The target is a bacterial Rad52/22 family double-strand break repair protein.

Target sequence: MSDETDLARLRDPFAPADIEWRVQTAGEKNGKPWARVLAYVTNRAIMERFDEVVGPENWQNVYKEGPAGGVVCGLSVRVQRADGTADWVTKWDGAENTDVEPVKGGLSNAMKRAAVQWGIGRYLYDLEEGWANVTENGRFSAKTKDGKWFKWEPPALPEWATPKPRPATAEQMERIEALLARIADEKVTSIVRKRIAGGLTAPAADEALRYLETRAA

Starting minibinder sequence: SRFRRLDRFDDDFDEDFDFDDLTARDLVRLLRSFGLRGLRRSDLDVLNVRSSRGVNIVIIRIKDFQVLIRYRDGRIRVYRKPGEDYNINEALSF

Predicted structure:
């Protein structure tokens, strides 16, 4: 973990593309299919999050047989202590006992559970019940208990469960103000100042810098 | 080279390899197709599963040697290494 590492970022929401929805139960009412669905972070998104937040060399995963013959995963992160030394901290969880598991579970489910111990995807437990949007144009398929085939799309995530861009940094804002001072065209500067008044995010500040830099030349 | 690539023994493995839904059973089937016959699920000690920039790897210890499975652009390659541990960053950059 470097001085710039903030483990709290592990808890940040994921984009919808990083969320995998699985059917929990499906049924039929008055001839119309329905499905209750659950949200999970994909394993690739989990691994990318660790790479981004702590660096690829500063985390590991290992897998072992659990007490009942299931799979447990240990997720280790290199954590720097206040005295400047570093230790590896491991958090374990997994799929164990004789539960009927999905056809391809095992290692992937164990890692998802261990990742929650580090805060990844934990906010998904706070979602209200998810219902599939049944539609003929759906990307996903499911069957009711009676075997009726239907297609569906995942529900929308609430705003609180979607990523928030970081605010513009002090460095970005200082550079933007420097460029604004050099540009006489009030049409250009007013556009950017209006965006500043509305609150710039870090990505929006980068866009503003590119816009201003081409006009200050 | 420390890594020795294994040749695929049999192309009859029809199942797509899915790094988001790995099981020990799928890993055993894959490794058998690369000539590592007689493996059981209990023989595999999975050390790391990683994905970065379109490269997916699995590192497995089998008694006194290690196997690196690398998947990129629809191609699976399997490598064998002596039982020495190795750095994950080296495996990702391989």
């Amino acid at each position: 973990m470097s001085d710039e590492t903030d483990l709290a970022r592990l808890r940040d929401p994921f984009a919808p593309a990083d969320i995998e929805w699985r059917v929990q139960t499906a049924g039929e009412k008055n001839g119309k299919p329905w499905a209750r669905v659950l949200a999970y972070v994909t394993n690739r998104a989990i691994m990318e999050r660790f790479d981004e937040v702590v660096g690829p060399e500063n985390w590991q995963n290992v897998y072992k047989e659990g007490p009942a013959g299931g799979v447990v995963c240990g997720l280790s992160v290199r954590v720097q202590r206040a005295d400047g030394t570093a230790d590896w901290v491991t958090k374990w969880d997994g799929a164990e006992n004789t539960d009927v598991e999905p056809v391809k579970g095992g290692l992937s489910n164990a890692m998802k559970r261990a990742a929650v111990q580090w805060g990844i995807g934990r906010y998904l437990y706070d979602l209200e019940e998810g219902w599939a949007n049944v539609t003929e144009n759906g990307r996903f398929s499911a069957k009711t208990k009676d075997g009726k085939w239907f297609k569906w799309e995942p529900p929308a995530l609430p705003e609180w469960a979607t990523p928030k861009p970081r605010p513009a940094t002090a460095e970005q804002m200082e550079r933007i103000e420097a460029l604004l001072a050099r540009i006489a065209d009030e049409k250009v500067t007013s556009i950017v100042r209006k965006r500043i008044a509305g609150g710039l995010t870090a990505p929006a500040a980068d866009e503003a810098l590119r816009y201003l830099e081409t006009r200050a030349a | 080279s420390r890594f020795r690539r294994l040749d695929r023994f049999d192309d009859d493995f029809d199942e797509d390899f899915d790094f988001d839904d790995l099981t020990a059973r799928d890993l055993v089937r894959l490794l058998r197709s690369f000539g590592l016959r007689g493996l059981r699920r209990s023989d595999l000690d999975v050390l790391n599963v990683r994905s970065s920039r379109g490269v997916n790897i699995v590192i497995i210890r089998i008694k006194d040697f290690q196997v690196l499975i690398r998947y990129r652009d629809g191609r699976i390659r399997v490598y064998r290494k002596p039982g020495e541990d190795y750095n994950i960053n080296e495996a990702l950059s391989f």

All structures and mutation effects described here come from computational prediction, not measurement.

Q: What is the net effect on binding when the starting binder takes the mutations D45I and V49Y?

A: A predicted net loss. In the binder's first strand, D45 only grazes target Y63, while V49 rests against target M47 and Y63 and hydrogen-bonds through its backbone to target N61. Tyrosine may be too bulky in this setting, but the candidate cannot be placed reliably, so the cause is unclear.

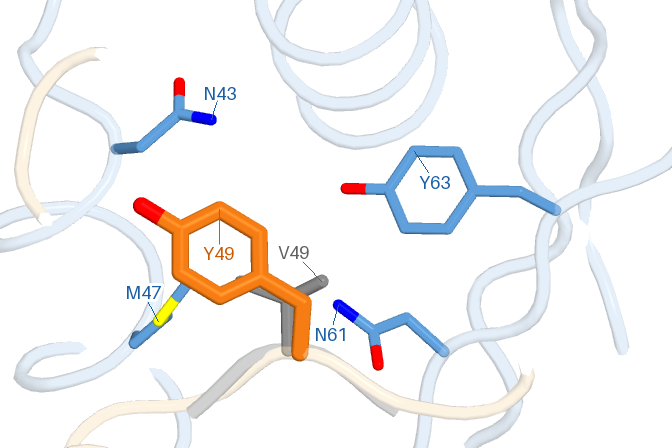
V49Y near target M47, N61 and Y63, with the old side chain gray, the new one orange and target residues blue. The close-ups each come from a single predicted structure, whose polar contacts are dashed; the text follows the consensus of the predictions, so the two can differ.

Q: Hypothetically, would A24L with S52Y make binding worse or better?

A: Far better, by prediction. In the binder's first helix, A24 scarcely reaches target L107, whereas leucine nestles against target E65, V71 and L107. On the first strand, S52 brushes target D51, while tyrosine lies against target P56. Both mutations plausibly bury more nonpolar surface. Binder R41 also gains a salt bridge to target E65, though binder V49 leaves target M47. This candidate becomes the parent sequence, on which further mutations are made.

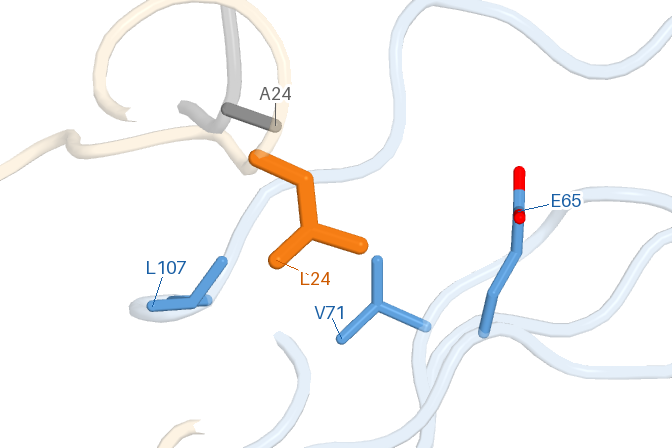
A24L with target E65, V71 and L107.

Q: Before N48T, R50I and S51E go on the order sheet, do they help or hurt?

A: Predicted binding suffers badly, and no dependable pose emerges. In the parent sequence, N48 hydrogen-bonds to target N61 and S51 to target R44. Binder R50 forms a salt bridge with target D51, bonds to the backbone of target P56 and W59, and lies against W59. Isoleucine cannot supply those polar interactions, which probably contributes.

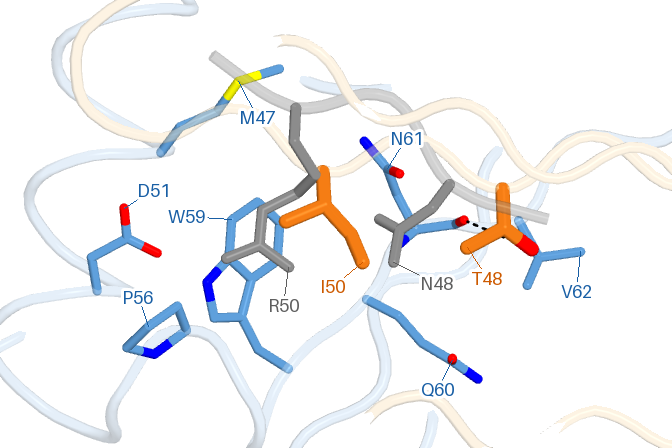
R50I and N48T near target D51, P56, W59 and N61.

Q: Gain, loss or no change from L24F, V49E and R50E?

A: A large predicted loss, with no trustworthy placement. Binder position 50 reverses its charge beside acidic target D51, and position 49 becomes charged where valine met target Y63. Either could be costly, and phenylalanine may also crowd the space that binder L24 fills.

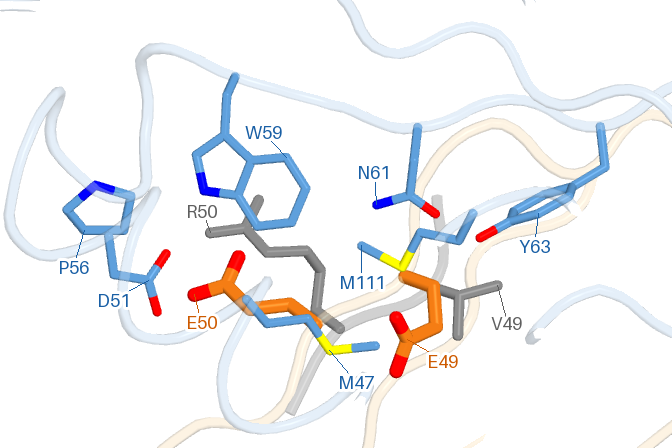
V49E and R50E laid onto the parent sequence's pose, near target D51, W59 and Y63.

Q: Would a panel without the V46F, I88Y candidate be missing a better binder?

A: No, predicted binding falls sharply. Binder V46 pairs backbone to backbone with target Y63 and packs against it, while I88, in the binder's second helix, leans on target E57. Aromatic rings may overfill these sites, though there is no reliable pose to confirm it.

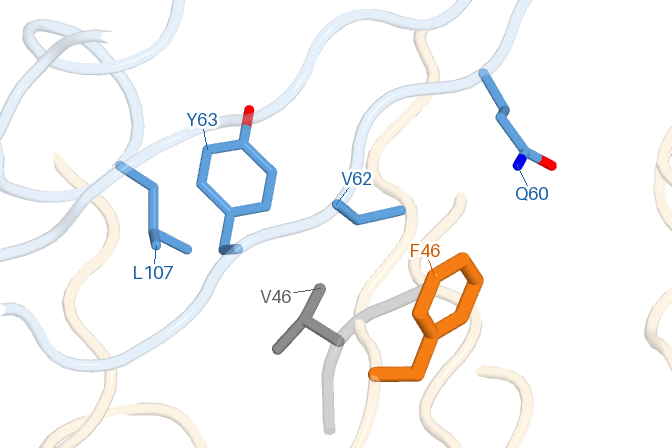
V46F near target V62, Y63 and L107.

Q: What is the net effect of L24E, V49A and L92A?

A: A large net loss in predicted binding, and the pose is uncertain. Binder L24 turns acidic beside target E65, while alanines shorten the side chains that met target Y63 and P56. Charge repulsion and lost hydrophobic contact are both plausible causes.

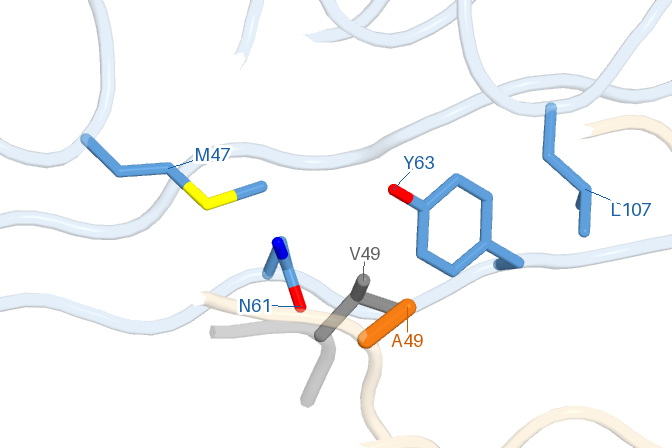
V49A with target M47, N61, Y63 and L107.

Q: Would V49F, R50Y and N87S make this binder worse or better?

A: Much worse, by prediction, with no convincing bound arrangement. Binder loop residue N87 has no lasting contact to give up, so suspicion falls on the strand. There, phenylalanine adds bulk beside target Y63, and tyrosine cannot replace arginine's salt bridge to target D51.

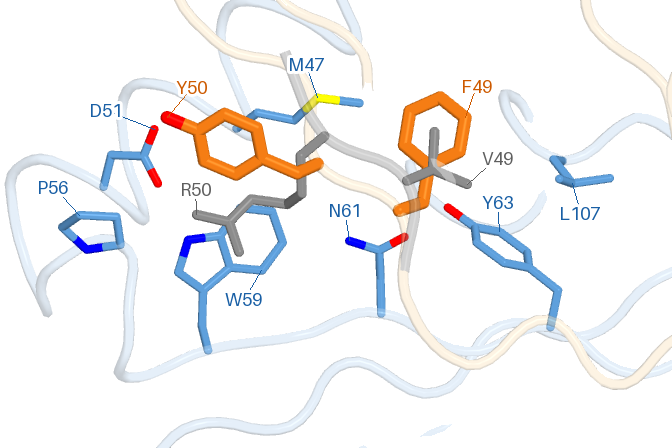
R50Y and V49F laid onto the parent sequence's pose, near target D51, W59 and Y63.

Q: Before ordering R8F, D20F and G83V, should we expect them to help or hurt?

A: They are predicted to hurt. Binder loop positions 8 and 83 make no stable contact before or after. F20 settles against target N43, M47, L107, S108 and M111 and pairs with the S108 backbone, but gives up D20's salt bridge to target R44. Binder Y52 and L92 also leave target P56. The added packing apparently fails to repay these losses.

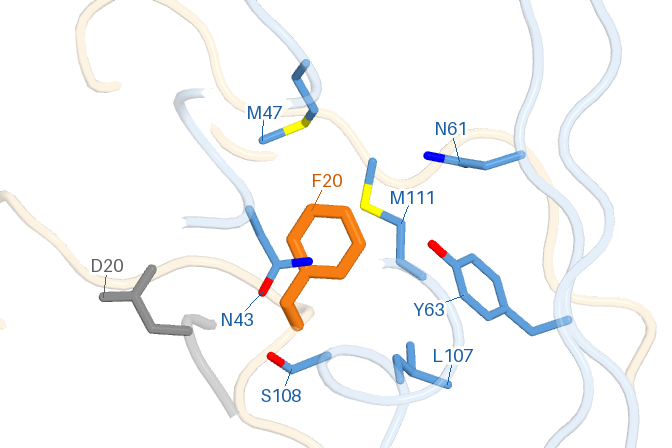
D20F near target M47, L107, S108 and M111, with the old binder laid onto the new pose.

Q: Gain, loss or no change from V46I and Y52H?

A: A large computed loss. Binder I46 keeps valine's contacts with target Y63 and, along with binder L22, now reaches target L107. Binder H52 trades packing against target P56 for a hydrogen bond to target D51. That trade may be poor, although the contacts hardly explain so steep a fall.

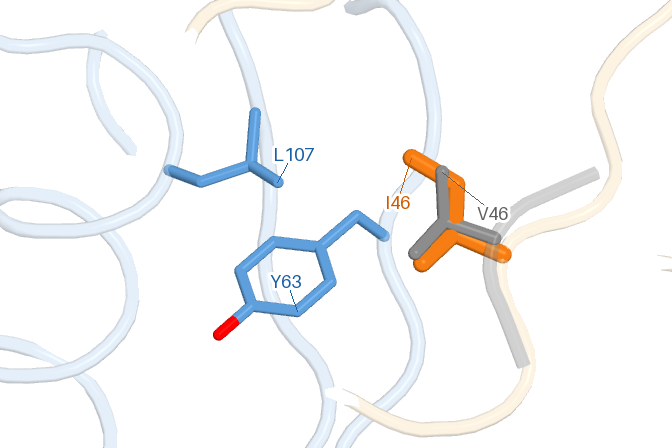
V46I beside target Y63 and L107.

Q: Would leaving out the V49I, S93A, F94L candidate mean missing a better binder?

A: No, binding is expected to decline. Binder I49 keeps valine's contacts and adds target L107, while positions 93 and 94 stay off the interface. Binder L22 and L27 also gain contact with target L107, but binder N48 and L92 stop packing against target Q60 and P56, respectively. Those losses may outweigh the gains.

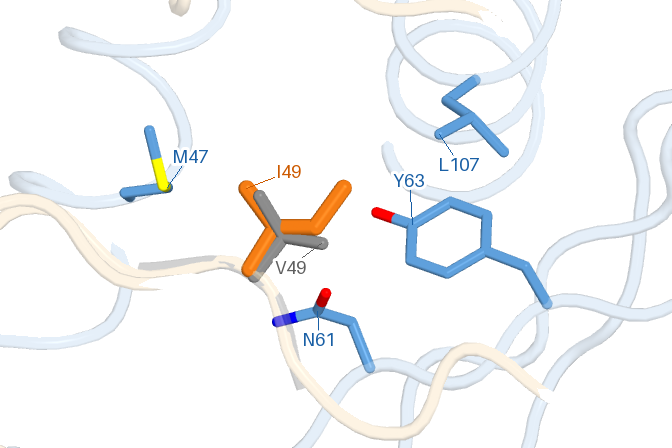
V49I with target N61, Y63 and L107.

Q: What is the net effect of giving the parent sequence D45I, V49Y and S51Y?

A: A predicted net gain. Binder Y49 keeps valine's contacts with target N61 and Y63 and adds L107. Binder Y51 hydrogen-bonds to target R44, as serine did, and also packs against it. Binder I45 skims target V62 and Y63, where aspartate had no stable contact. Elsewhere, binder D21 bonds to target S108, and binder L47 and Y86 replace N48 at target Q60.

D45I and V49Y fared worse in the starting binder, so their effect seems to depend on S51Y, the A24L and S52Y background, or both. All three mutations join the parent sequence.

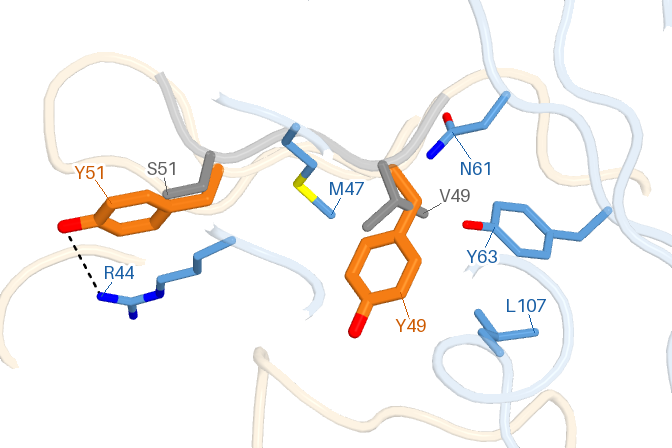
V49Y and S51Y near target R44, N61, Y63 and L107.

Q: Hypothetically, is the binder worse or better with L27K and R41K?

A: Far worse in the prediction. Binder position 27, in the first helix, only brushes target L107 either way. Loop residue K41 keeps arginine's charge but loses its salt bridge to target E65, perhaps for lack of reach. Binder D20, D21 and L22 also lose their bonds to target R44, S108 and L107, as D20 shifts toward target G105.

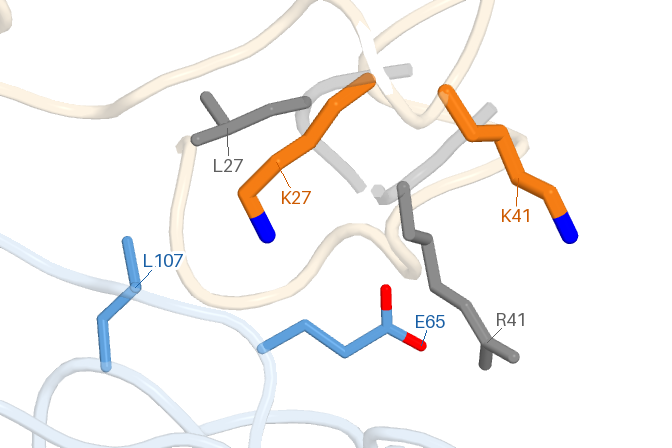
R41K and L27K with target E65 and L107.

Q: Before R41F and I88M go on the order sheet, do they help or hurt?

A: Modelled binding suffers. Binder F41 exchanges the salt bridge to target E65 for contact with target V103, and binder M88 loses isoleucine's contact with target E57. The new nonpolar contact seems insufficient compensation.

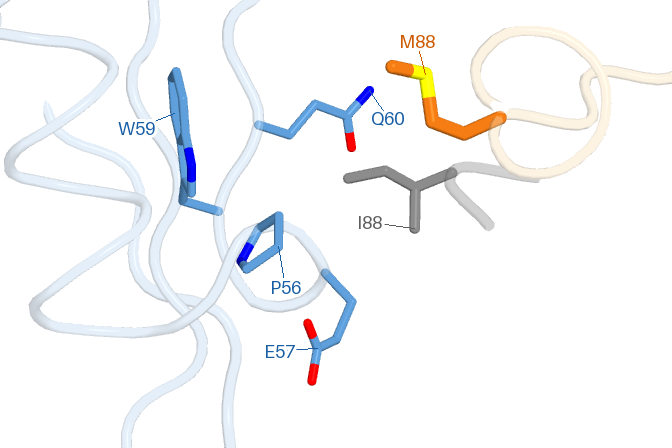
I88M near target P56, E57, W59 and Q60.

Q: Gain, loss or no change from V46Y and R50W?

A: A heavy predicted loss. Binder Y46 moves onto target V62, and binder L47 takes over the backbone pairing with target Y63, suggesting that the strand slips. Binder W50 lies against target W59 and Q60 but lacks arginine's salt bridge and hydrogen bonds.

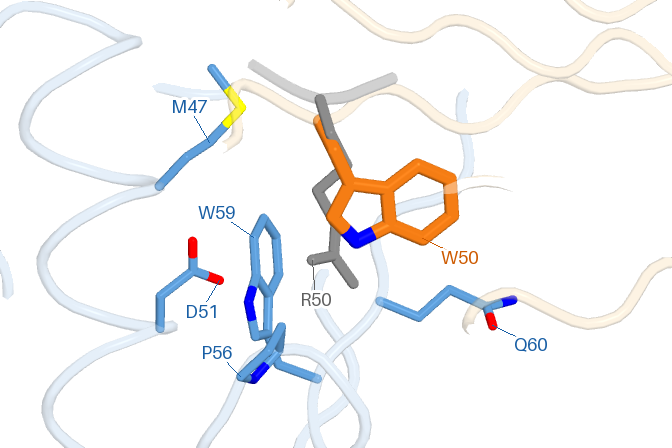
R50W with target D51, P56, W59 and Q60.

Q: Would skipping the L24Q, N48S, Y49L candidate mean missing a better binder?

A: No, expected binding drops steeply. Binder Q24 still touches target L107 but loses E65 and V71. Position 48 only grazes target N61 either way, and L49 keeps tyrosine's partners while adding target M47. Binder D21, L22 and R41 lose their polar links to the target, so weaker anchoring around the first helix is a plausible cause.

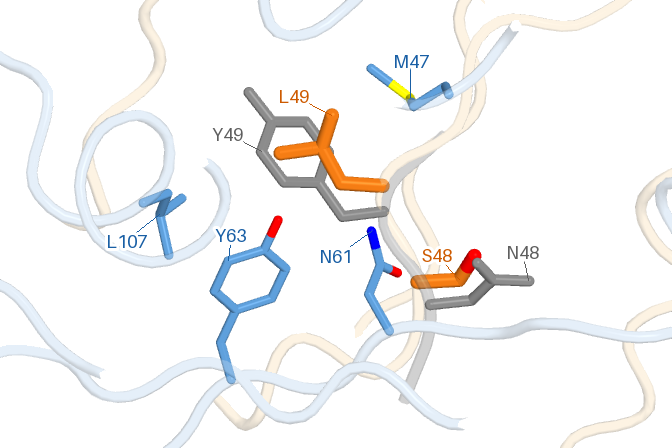
Y49L and N48S near target M47, N61, Y63 and L107.

Q: What is the net effect of Y49I with R50S?

A: A large net loss in predicted binding. Binder I49 retains tyrosine's partners, but S50 merely brushes target M47, giving up target D51, P56 and W59. Binder D21, Y52 and I88 lose contacts too. The missing arginine is the likelier cause, though it is never mutated alone.

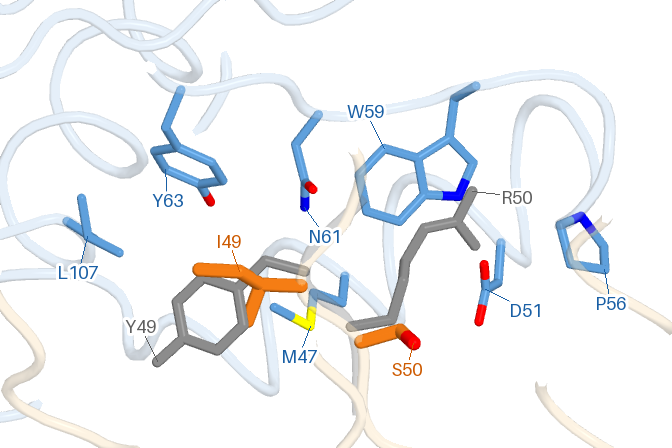
Y49I and R50S near target D51, W59, Y63 and L107.

The best design carries A24L, D45I, V49Y, S51Y and S52Y. Its interface is confidently modelled, and it is predicted to bind far better than the starting binder.

Final sequence: SRFRRLDRFDDDFDEDFDFDDLTLRDLVRLLRSFGLRGLRRSDLIVLNYRYYRGVNIVIIRIKDFQVLIRYRDGRIRVYRKPGEDYNINEALSF

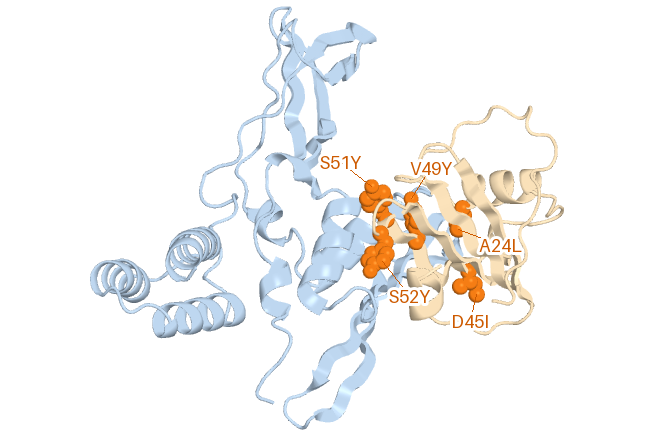
The final complex, with the target pale blue, the binder pale orange and side chains that differ from the start as orange spheres.

Against this target, the predictions favor a binder strand that hydrogen-bonds along target Q60, N61 and Y63, with compact valine at binder position 46 and arginine at 50 to engage target D51, P56 and W59. In combination, tyrosines at binder positions 49, 51 and 52 suit the surfaces around target Y63, R44 and P56. The predictions also favor leucine at binder position 24 against target V71 and L107, salt bridges from binder D20 and R41 to target R44 and E65, and nonpolar binder I88 and L92 over target P56 and E57.

They disfavor candidates that replace binder R50, enlarge V46, make position 24 polar or give up those salt bridges, even when new packing appears. Because the mutations come in groups, each of these preferences remains an inference.